Nanobody design against a bacterial chromosome partitioning protein

The target is a bacterial chromosome partitioning protein: MKIIAIANQKGGVAKTTSTYNLAAAKAVASKKNRVLMIDLDPQASLTISCGLEPGTGNMEKYNICALFETDKHKQINPAECCFTVDATGLENLYLLPSDLELAVKEGNLIGTRNSDVRLYTALEQLAPYFDYCFIDCPPQLGTLLRNALTAANEVIVPSKTDYLSYRGLKALMETIEGIRSGDGARSLNPDLEFRGVIATLYKGSSNDHRDVLELLKKNYNVLGVVKDTVEVNRRLIEGLPIVLANKGAEVSGVYKNIADKIQK

The starting nanobody, numbered sequentially along its chain, is: QLQLVESGGGLVQAGGSMRLSCAASGSIFLQPMGWHRQAPGKQRELVAAIQLDKTDYDDSVKGRFTISRDNTKNTVYLQMNSLKVEDTAVYYCARFRFSGGDYYYWGQGTQVTVSS

Structure prediction before any mutation:
């Protein structure tokens, strides 16, 4: 299973949009691709973007919190928490939904054994069922983000095309390197790779955005440029990824091109 | 929308056997599937459920009924052996629905009639 963490410390619309569109593009590319999305953010933005209300129906029990349960008598098989994203009509796109209780579960992990490898352990159990996994990471530098980076093969960083967002990339790169190197201790994930940046919310009419895009291209691998359009913002509200709702859009082409280069 | 179509129902003598099939219009992979039944004048009740390789049965059918599935055909089966008159009901295929007020997608049902 190829595991991609979608991470940015700065909160914003592009992380969840990028996760959903990359995963959907991968699922559309071939029906043989079994694609899992994991909503690892307590705010549940990816779950909501899929047209779902966290904590309702079967998601009350079968959600991401099950992967962080420490009581052996309450543990659930992670595969029981993976459901088709019925709004898309795709048979090969799955979601492991988030829940608001995830923040409490993260707090309960402080000081416990193996707190940084729980997602890794759960994903080992899921590996026979899926070819690709996309993790919508929380913005905070905490146990949840460390779990995602410990489990992932690669990291993709959606970043707003403004100077403050560009400045913030250094701190995220240091966090990624800290996971890879182990910061003077044994690394939990020495093979973790930074794939690149997606320059998001780009306004071609803005001098500042053009300057920042040049800085991004100079210092990082830029996988694609996603323009700031009404289309991008509207799709987050309608519960569908843009690659399905508007297959001909420029934004859909950008996500498809990035997804096509991600291979097992 | 996911559709479930039951087949294989009909008339059978007590002590006989019958196999029900449920064809899904979409993937059943990893999804909890089940068979329910409704006898005349009674509420719909769970008969058997399957998720992955885990199965669960109502006590009244344990040892007589076997639920199985074929993920490549998107089909769920109910093998019913040693049938009793009390097993007479409409049998419904169900899949867990992740969202909304209803917890299941339902088939149209197939009639099973067990004669003495």
């Amino acid at each position: 299973m190829k595991i991609i963490a979608i991470a940015n410390q700065k909160g914003g619309v592009a992380k969840t949009t990028s996760t959903y569109n990359l995963a959907a593009a991968k699922a559309v590319a071939s029906k043989k691709n079994r694609v899992l999305m994991i909503d690892l953010d307590p705010q549940a933005s990816l779950t909501i973007s899929c047209g779902l209300e966290p904590g309702t129906g079967n998601m009350e029990k079968y959600n991401i919190c099950a992967l962080f349960e420490t009581d052996k008598h309450k543990q659930i098989n992670p595969a029981e928490c993976c459901f088709t994203v019925d709004a898309t009509g795709l048979e090969n796109l799955y979601l492991l939904p988030s829940d608001l209780e995830l923040a409490v579960k993260e707090g309960n992990l402080i000081g416990t054994r193996n707190s940084d490898v729980r997602l890794y352990t759960a994903l080992e159990q899921l590996a026979p069922y899926f070819d690709y996994c996309f993790i919508d990471c929380p913005p905070q530098l905490g146990t949840l983000l460390r779990n995602a980076l410990t489990a992932a093969n690669e990291v993709i960083v959606p970043s707003k095309t403004d100077y403050l967002s560009y400045r913030g990339l250094k701190a995220l790169m240091e966090t990624i390197e800290g996971i890879r190197s182990g910061d003077g201790a044994r690394s939990l994930n020495p093979d973790l790779e930074f794939r690149g940046v997606i320059a998001t919310l780009y306004k071609g009419s803005s001098n500042d955005h053009r300057d920042v895009l040049e800085l991004l291209k100079k210092n990082y691998n830029v996988l694609g440029v996603v323009k700031d359009t009404v289309e991008v913002n509207r799709r987050l509200i309608e519960g569908l990824p843009i690659v399905l709702a508007n297959k001909g859009a420029e934004v859909s082409g950008v996500y498809k091109n990035i997804a096509d280069k991600i291979q097992k | 929308q996911l559709q479930l179509v039951e087949s294989g129902g009909g008339l059978v003598q007590a002590g006989g056997s019958m196999r029900l099939s449920c064809a899904a219009s979409g993937s059943i992979f990893l999804q909890p599937m089940g068979w329910h039944r409704q006898a005349p004048g009674k509420q719909r009740e769970l008969v058997a459920a399957i998720q992955l390789d885990k199965t669960d049965y109502d006590d009244s059918v344990k040892g007589r009924f076997t639920i199985s599935r074929d993920n490549t055909k998107n089909t769920v089966y109910l093998q019913m052996n040693s049938l009793k008159v009390e097993d007479t009901a409409v049998y419904y295929c169900a899949r867990f629905r992740f969202s909304g007020g209803d917890y299941y997608y339902w088939g149209q049902g197939t009639q099973v009639t067990v004669s003495s």

All structures and binding effects here are computed by a model, not measured.

The first mutant carries L30->W and Q31->M in the binder's CDR1. The starting design, which is the baseline, cannot be placed reliably on the target, so its residues have no known contacts. Next to it, this mutant is predicted to bind worse. The larger ring and the loss of a polar amide leave the placement just as uncertain, and no contact explains the result.

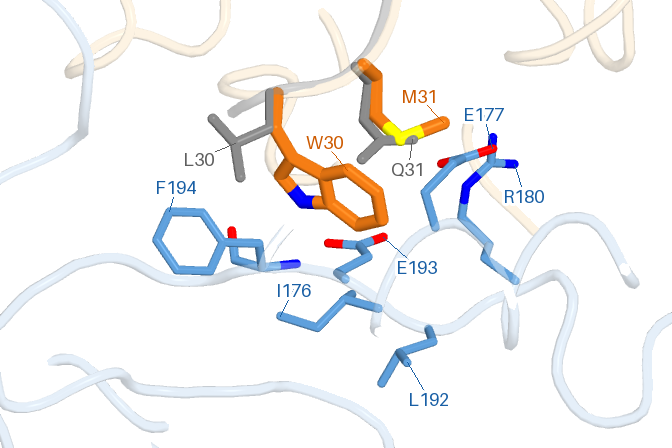
L30->W and Q31->M near target I176, R180 and F194, with the old binder laid onto the new pose, old side chains gray, new ones orange and target residues blue. Only one of the repeated predictions is pictured each time, with dashes for its possible hydrogen bonds; the description keeps to bonds found in a majority of the models.

The next mutant combines K54->S in CDR2 with R95->H, F98->M and Y103->S in CDR3. Bearing these substitutions, the binder is expected to bind less strongly. It gives up two positive charges and two aromatic side chains, but without a dependable pose no single loss can be blamed.

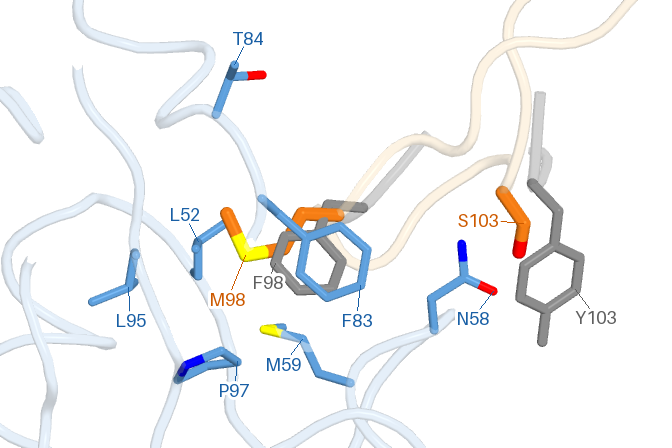
F98->M and Y103->S with target L52, N58, M59 and F83.

S27->N, L52->Y, R97->Q and F98->E alter all three binder loops and make CDR3 more negative. Their modelled effect on binding is unfavorable. Docking remains unresolved, as does the cause.

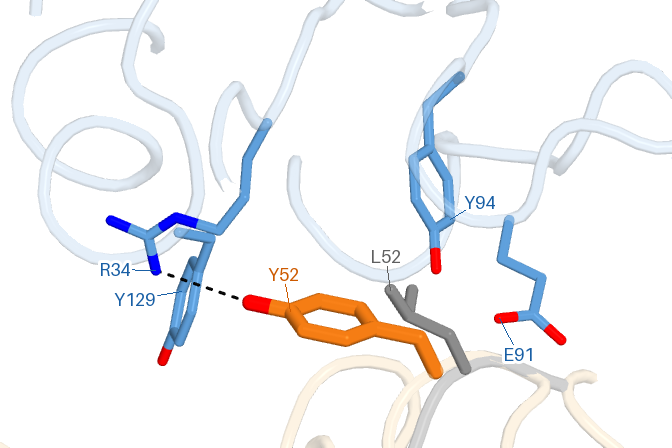
L52->Y near target R34, E91, Y94 and Y129, with the old binder laid onto the new pose.

S27->R alone replaces a small CDR1 hydroxyl with a long cationic side chain. In predicted binding, it makes the binder inferior to the baseline. Size or charge could be responsible, though no reliable contacts support either.

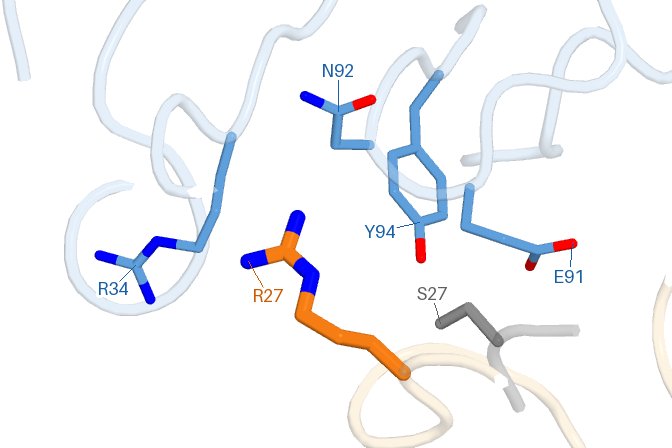
S27->R with target R34, E91, N92 and Y94.

Q31->L and F96->L put leucine in place of an amide in CDR1 and a ring in CDR3. In the model, the change seems to hurt. The binder still finds no definite site, and the two effects cannot be separated.

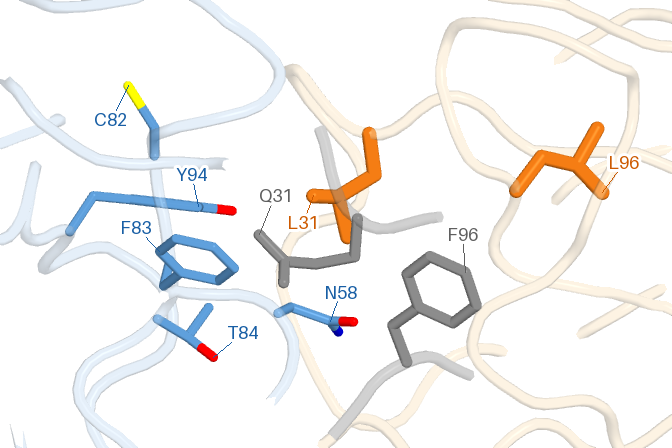
Q31->L and F96->L with target N58, C82, F83 and T84.

L30->H and L52->V make one binder leucine polar and shorten another. Next to the baseline, this mutant is computed to bind worse. Reduced hydrophobic surface is a possible reason, with no trustworthy structure to back it.

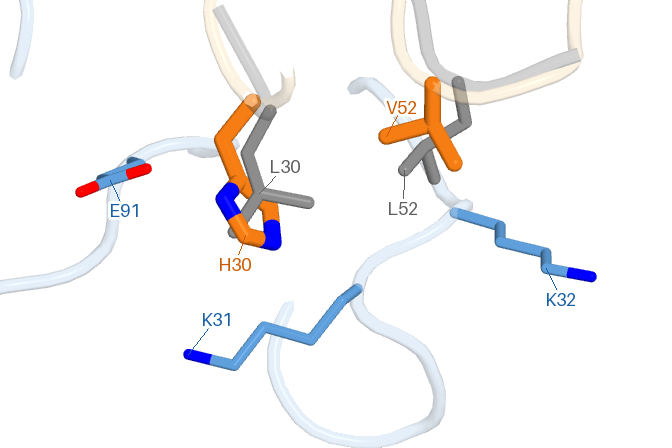
L30->H and L52->V near target K31, K32 and E91, with the old binder laid onto the new pose.

S27->D places a carboxylate in CDR1. Bearing it, the binder is predicted to bind less strongly, again without a clear pose. Since arginine also loses here, the position may prefer a neutral side chain to either charge.

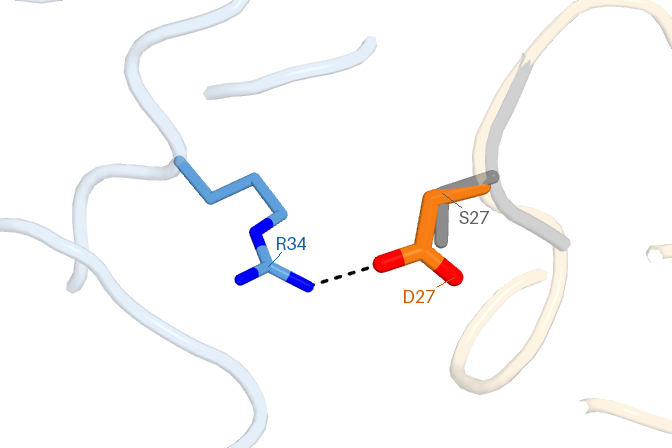
S27->D near target R34, with the old binder laid onto the new pose.

F29->Y, K54->T, D56->V and F98->K add a hydroxyl to CDR1, remove two charges from CDR2 and add one to CDR3. The computed effect is unfavorable, and the complex is too uncertain to show why.

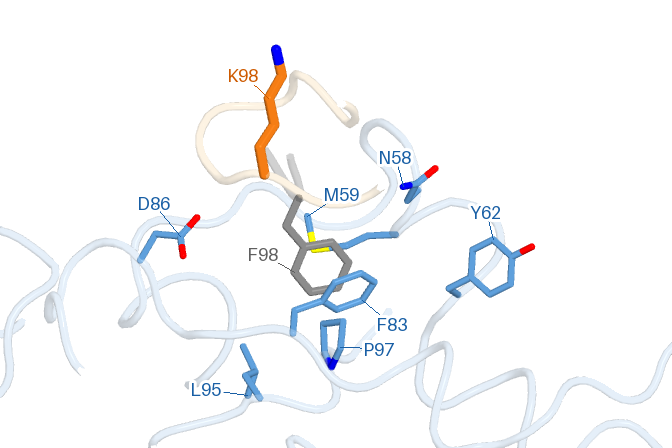
F98->K with target N58, M59, Y62, F83 and D86.

P32->Y exchanges a CDR1 proline for a large aromatic residue. For binding, the model puts this mutant below the baseline. Its contacts are undetermined, so added bulk or a looser backbone is only a guess at the cause.

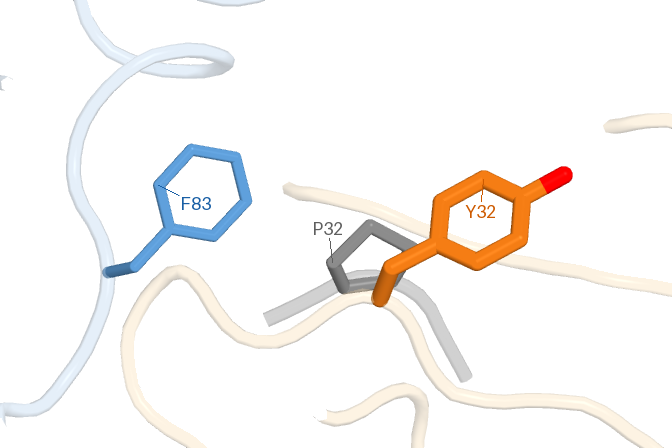
P32->Y with target F83.

S27->M, L30->V, L52->F and F98->I redistribute hydrophobic bulk across the binder's loops. The changes seem to hurt predicted binding, and no credible interface emerges to explain it.

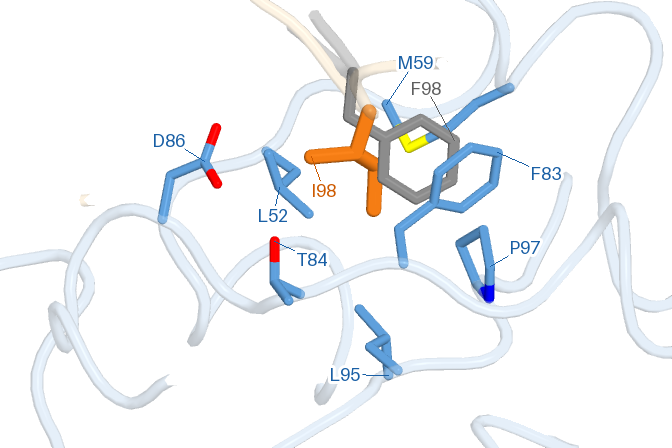
F98->I with target L52, M59, F83 and P97.

P32->L frees the CDR1 backbone while F96->Y adds a hydroxyl in CDR3. Against the baseline, the pair is expected to bind worse. Placement stays ambiguous, and either mutation could be responsible.

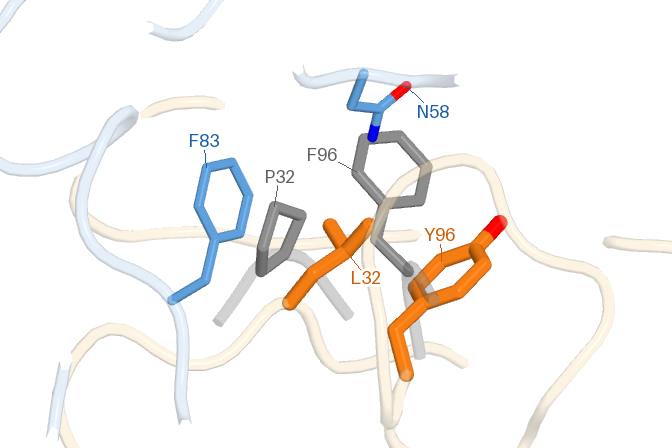
P32->L and F96->Y with target N58 and F83.

F29->G and F98->H remove one binder phenyl ring and swap another for a smaller, polar ring. With these substitutions, modelled binding is weaker. Lost nonpolar surface may matter, but there are no firm contacts to judge by.

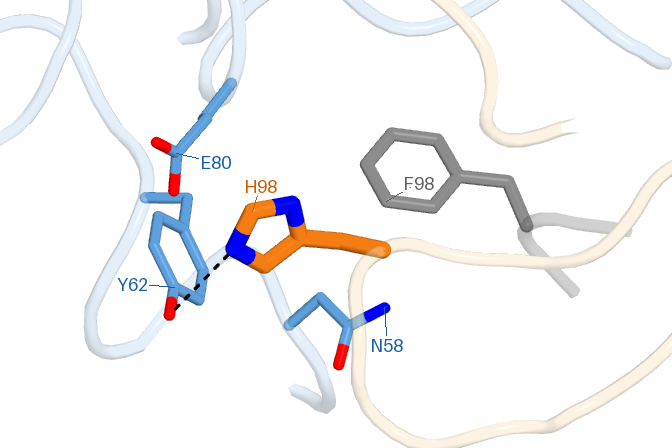
F98->H near target N58, Y62 and E80, with the old binder laid onto the new pose.

F98->Y and S99->G add a hydroxyl to one CDR3 residue and strip the side chain from its neighbor, still on the starting design. The predicted effect is favorable, and this mutant becomes the baseline. The binder now has a well-defined pose. Its Y98 rests against target L52, N58, M59, F83 and P97 and hydrogen-bonds to the backbone of target Y62, while its G99 grazes target L52, T56 and M59. Tyrosine may suit this largely nonpolar patch by combining a ring with a far-reaching hydroxyl, which no other residue tried at 98 offers. Glycine may also help the loop turn, so neither mutation earns the credit alone.

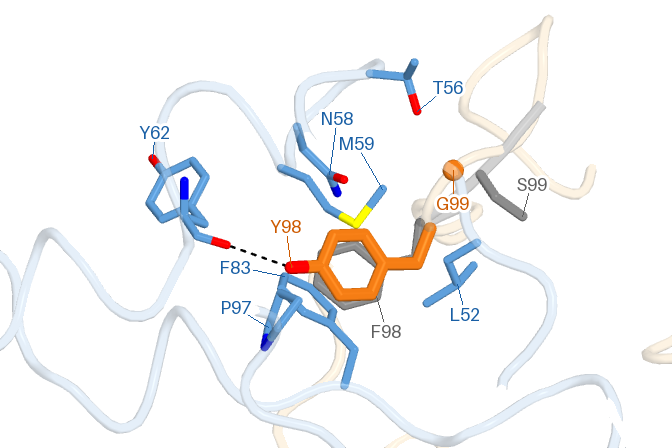
F98->Y and S99->G with target L52, T56, M59, Y62 and F83.

Q31->I changes a CDR1 glutamine that hydrogen-bonds to the backbone of target C82 and lies against target F83. In predicted binding, it leaves the binder far inferior to the baseline, so glutamine stays. The mutant no longer docks convincingly. Isoleucine's side chain cannot make the hydrogen bond, which probably helps hold CDR1 in place. The earlier losses with methionine and leucine here fit that reading, although both came with other mutations.

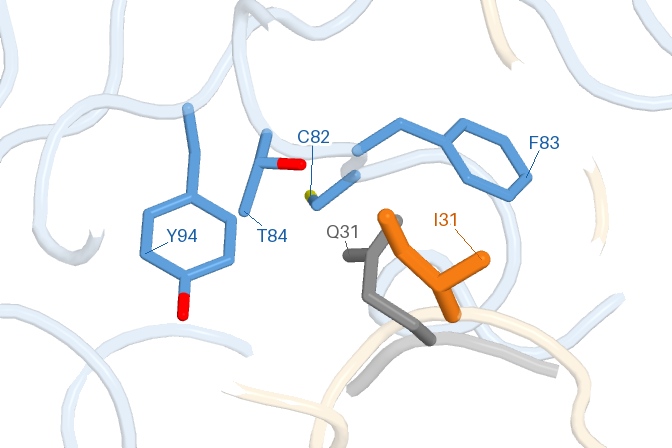
Q31->I near target C82, F83 and T84, with the mutant laid onto the earlier design's pose.

F96->P replaces a CDR3 ring that only brushes target N58. The change seems to help predicted binding greatly and is carried into the baseline. Proline also just brushes that residue, so direct contact does not explain the gain. Elsewhere, the backbone of binder Y98 gains a hydrogen bond to target D86, while Y98 loses its packing with target M59 and P97, and binder P32 loses its packing with target F83. Proline may stiffen CDR3 in a useful shape, which leucine and tyrosine, tried here in losing pairs, would not do.

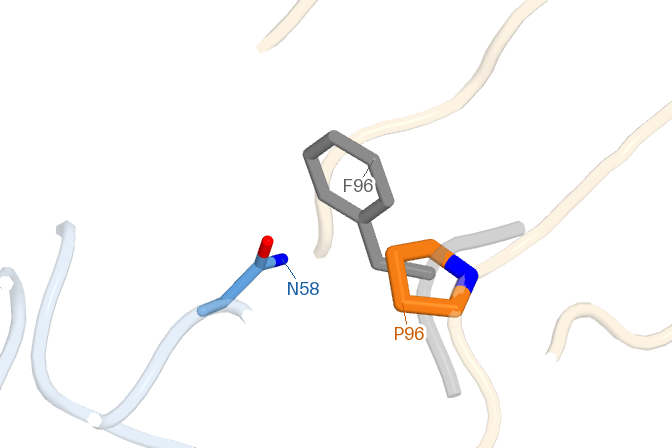
F96->P with target N58.

P32->L, K54->R, G100->Y and G101->D come together. In the baseline, binder P32 lightly touches target N58, binder K54 forms a salt bridge with target E80, and the two CDR3 glycines make no lasting contact. Next to that design, the mutant is predicted to bind better, and all four mutations are kept. Binder L32 retains the light touch and R54 the salt bridge. Binder Y100 skims target T56 and G57, while D101 sits against that threonine and hydrogen-bonds to the glycine's backbone.

Elsewhere, binder Q31 adds a hydrogen bond to the backbone of target T84, and binder P96 settles against target N58. Binder Y98 loses its packing with target L52 and its backbone bond to target D86. The new polar contacts plausibly outweigh these losses, but no mutation is isolated, and P32->L has also appeared in a losing pair.

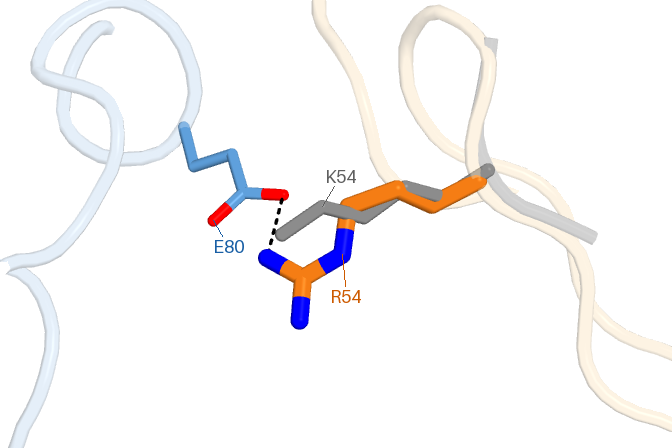
K54->R with target E80.

The best design overall carries P32->L, K54->R, F96->P, F98->Y, S99->G, G100->Y and G101->D. It has a confidently modelled interface and is predicted to bind far better than the start: QLQLVESGGGLVQAGGSMRLSCAASGSIFLQLMGWHRQAPGKQRELVAAIQLDRTDYDDSVKGRFTISRDNTKNTVYLQMNSLKVEDTAVYYCARPRYGYDDYYYWGQGTQVTVSS

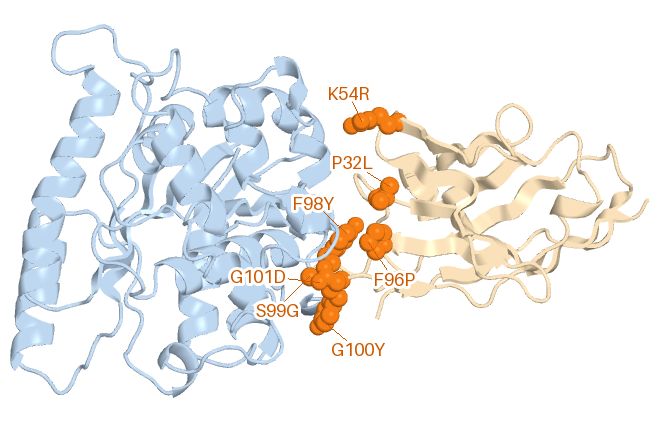
The whole final complex, with the target pale blue, the binder pale orange and side chains that differ from the start as orange spheres.

The predictions favor a binder that hydrogen-bonds to this target's loops and packs around its aromatic residues. The best-supported choices are glutamine at binder position 31, bonding to the backbone of target C82 and T84, and proline at binder position 96, against target N58. Supported only in combination are binder Y98 on target F83, binder G99 with a backbone bond to target T56, and binder D101 reaching target G57.

The modelled interface also pairs positive side chains with target acids, binder R54 with E80 and binder R95 with D86. Hydrophobic binder residues F29, L30 and L52 gather around target Y129, and the small hydroxyl of binder S27 bonds to target Y94. Above all, the predictions argue against a nonpolar replacement for binder Q31. More tentatively, because the evidence comes from designs without a settled pose, they disfavor a charge at binder position 27 and tyrosine at 32.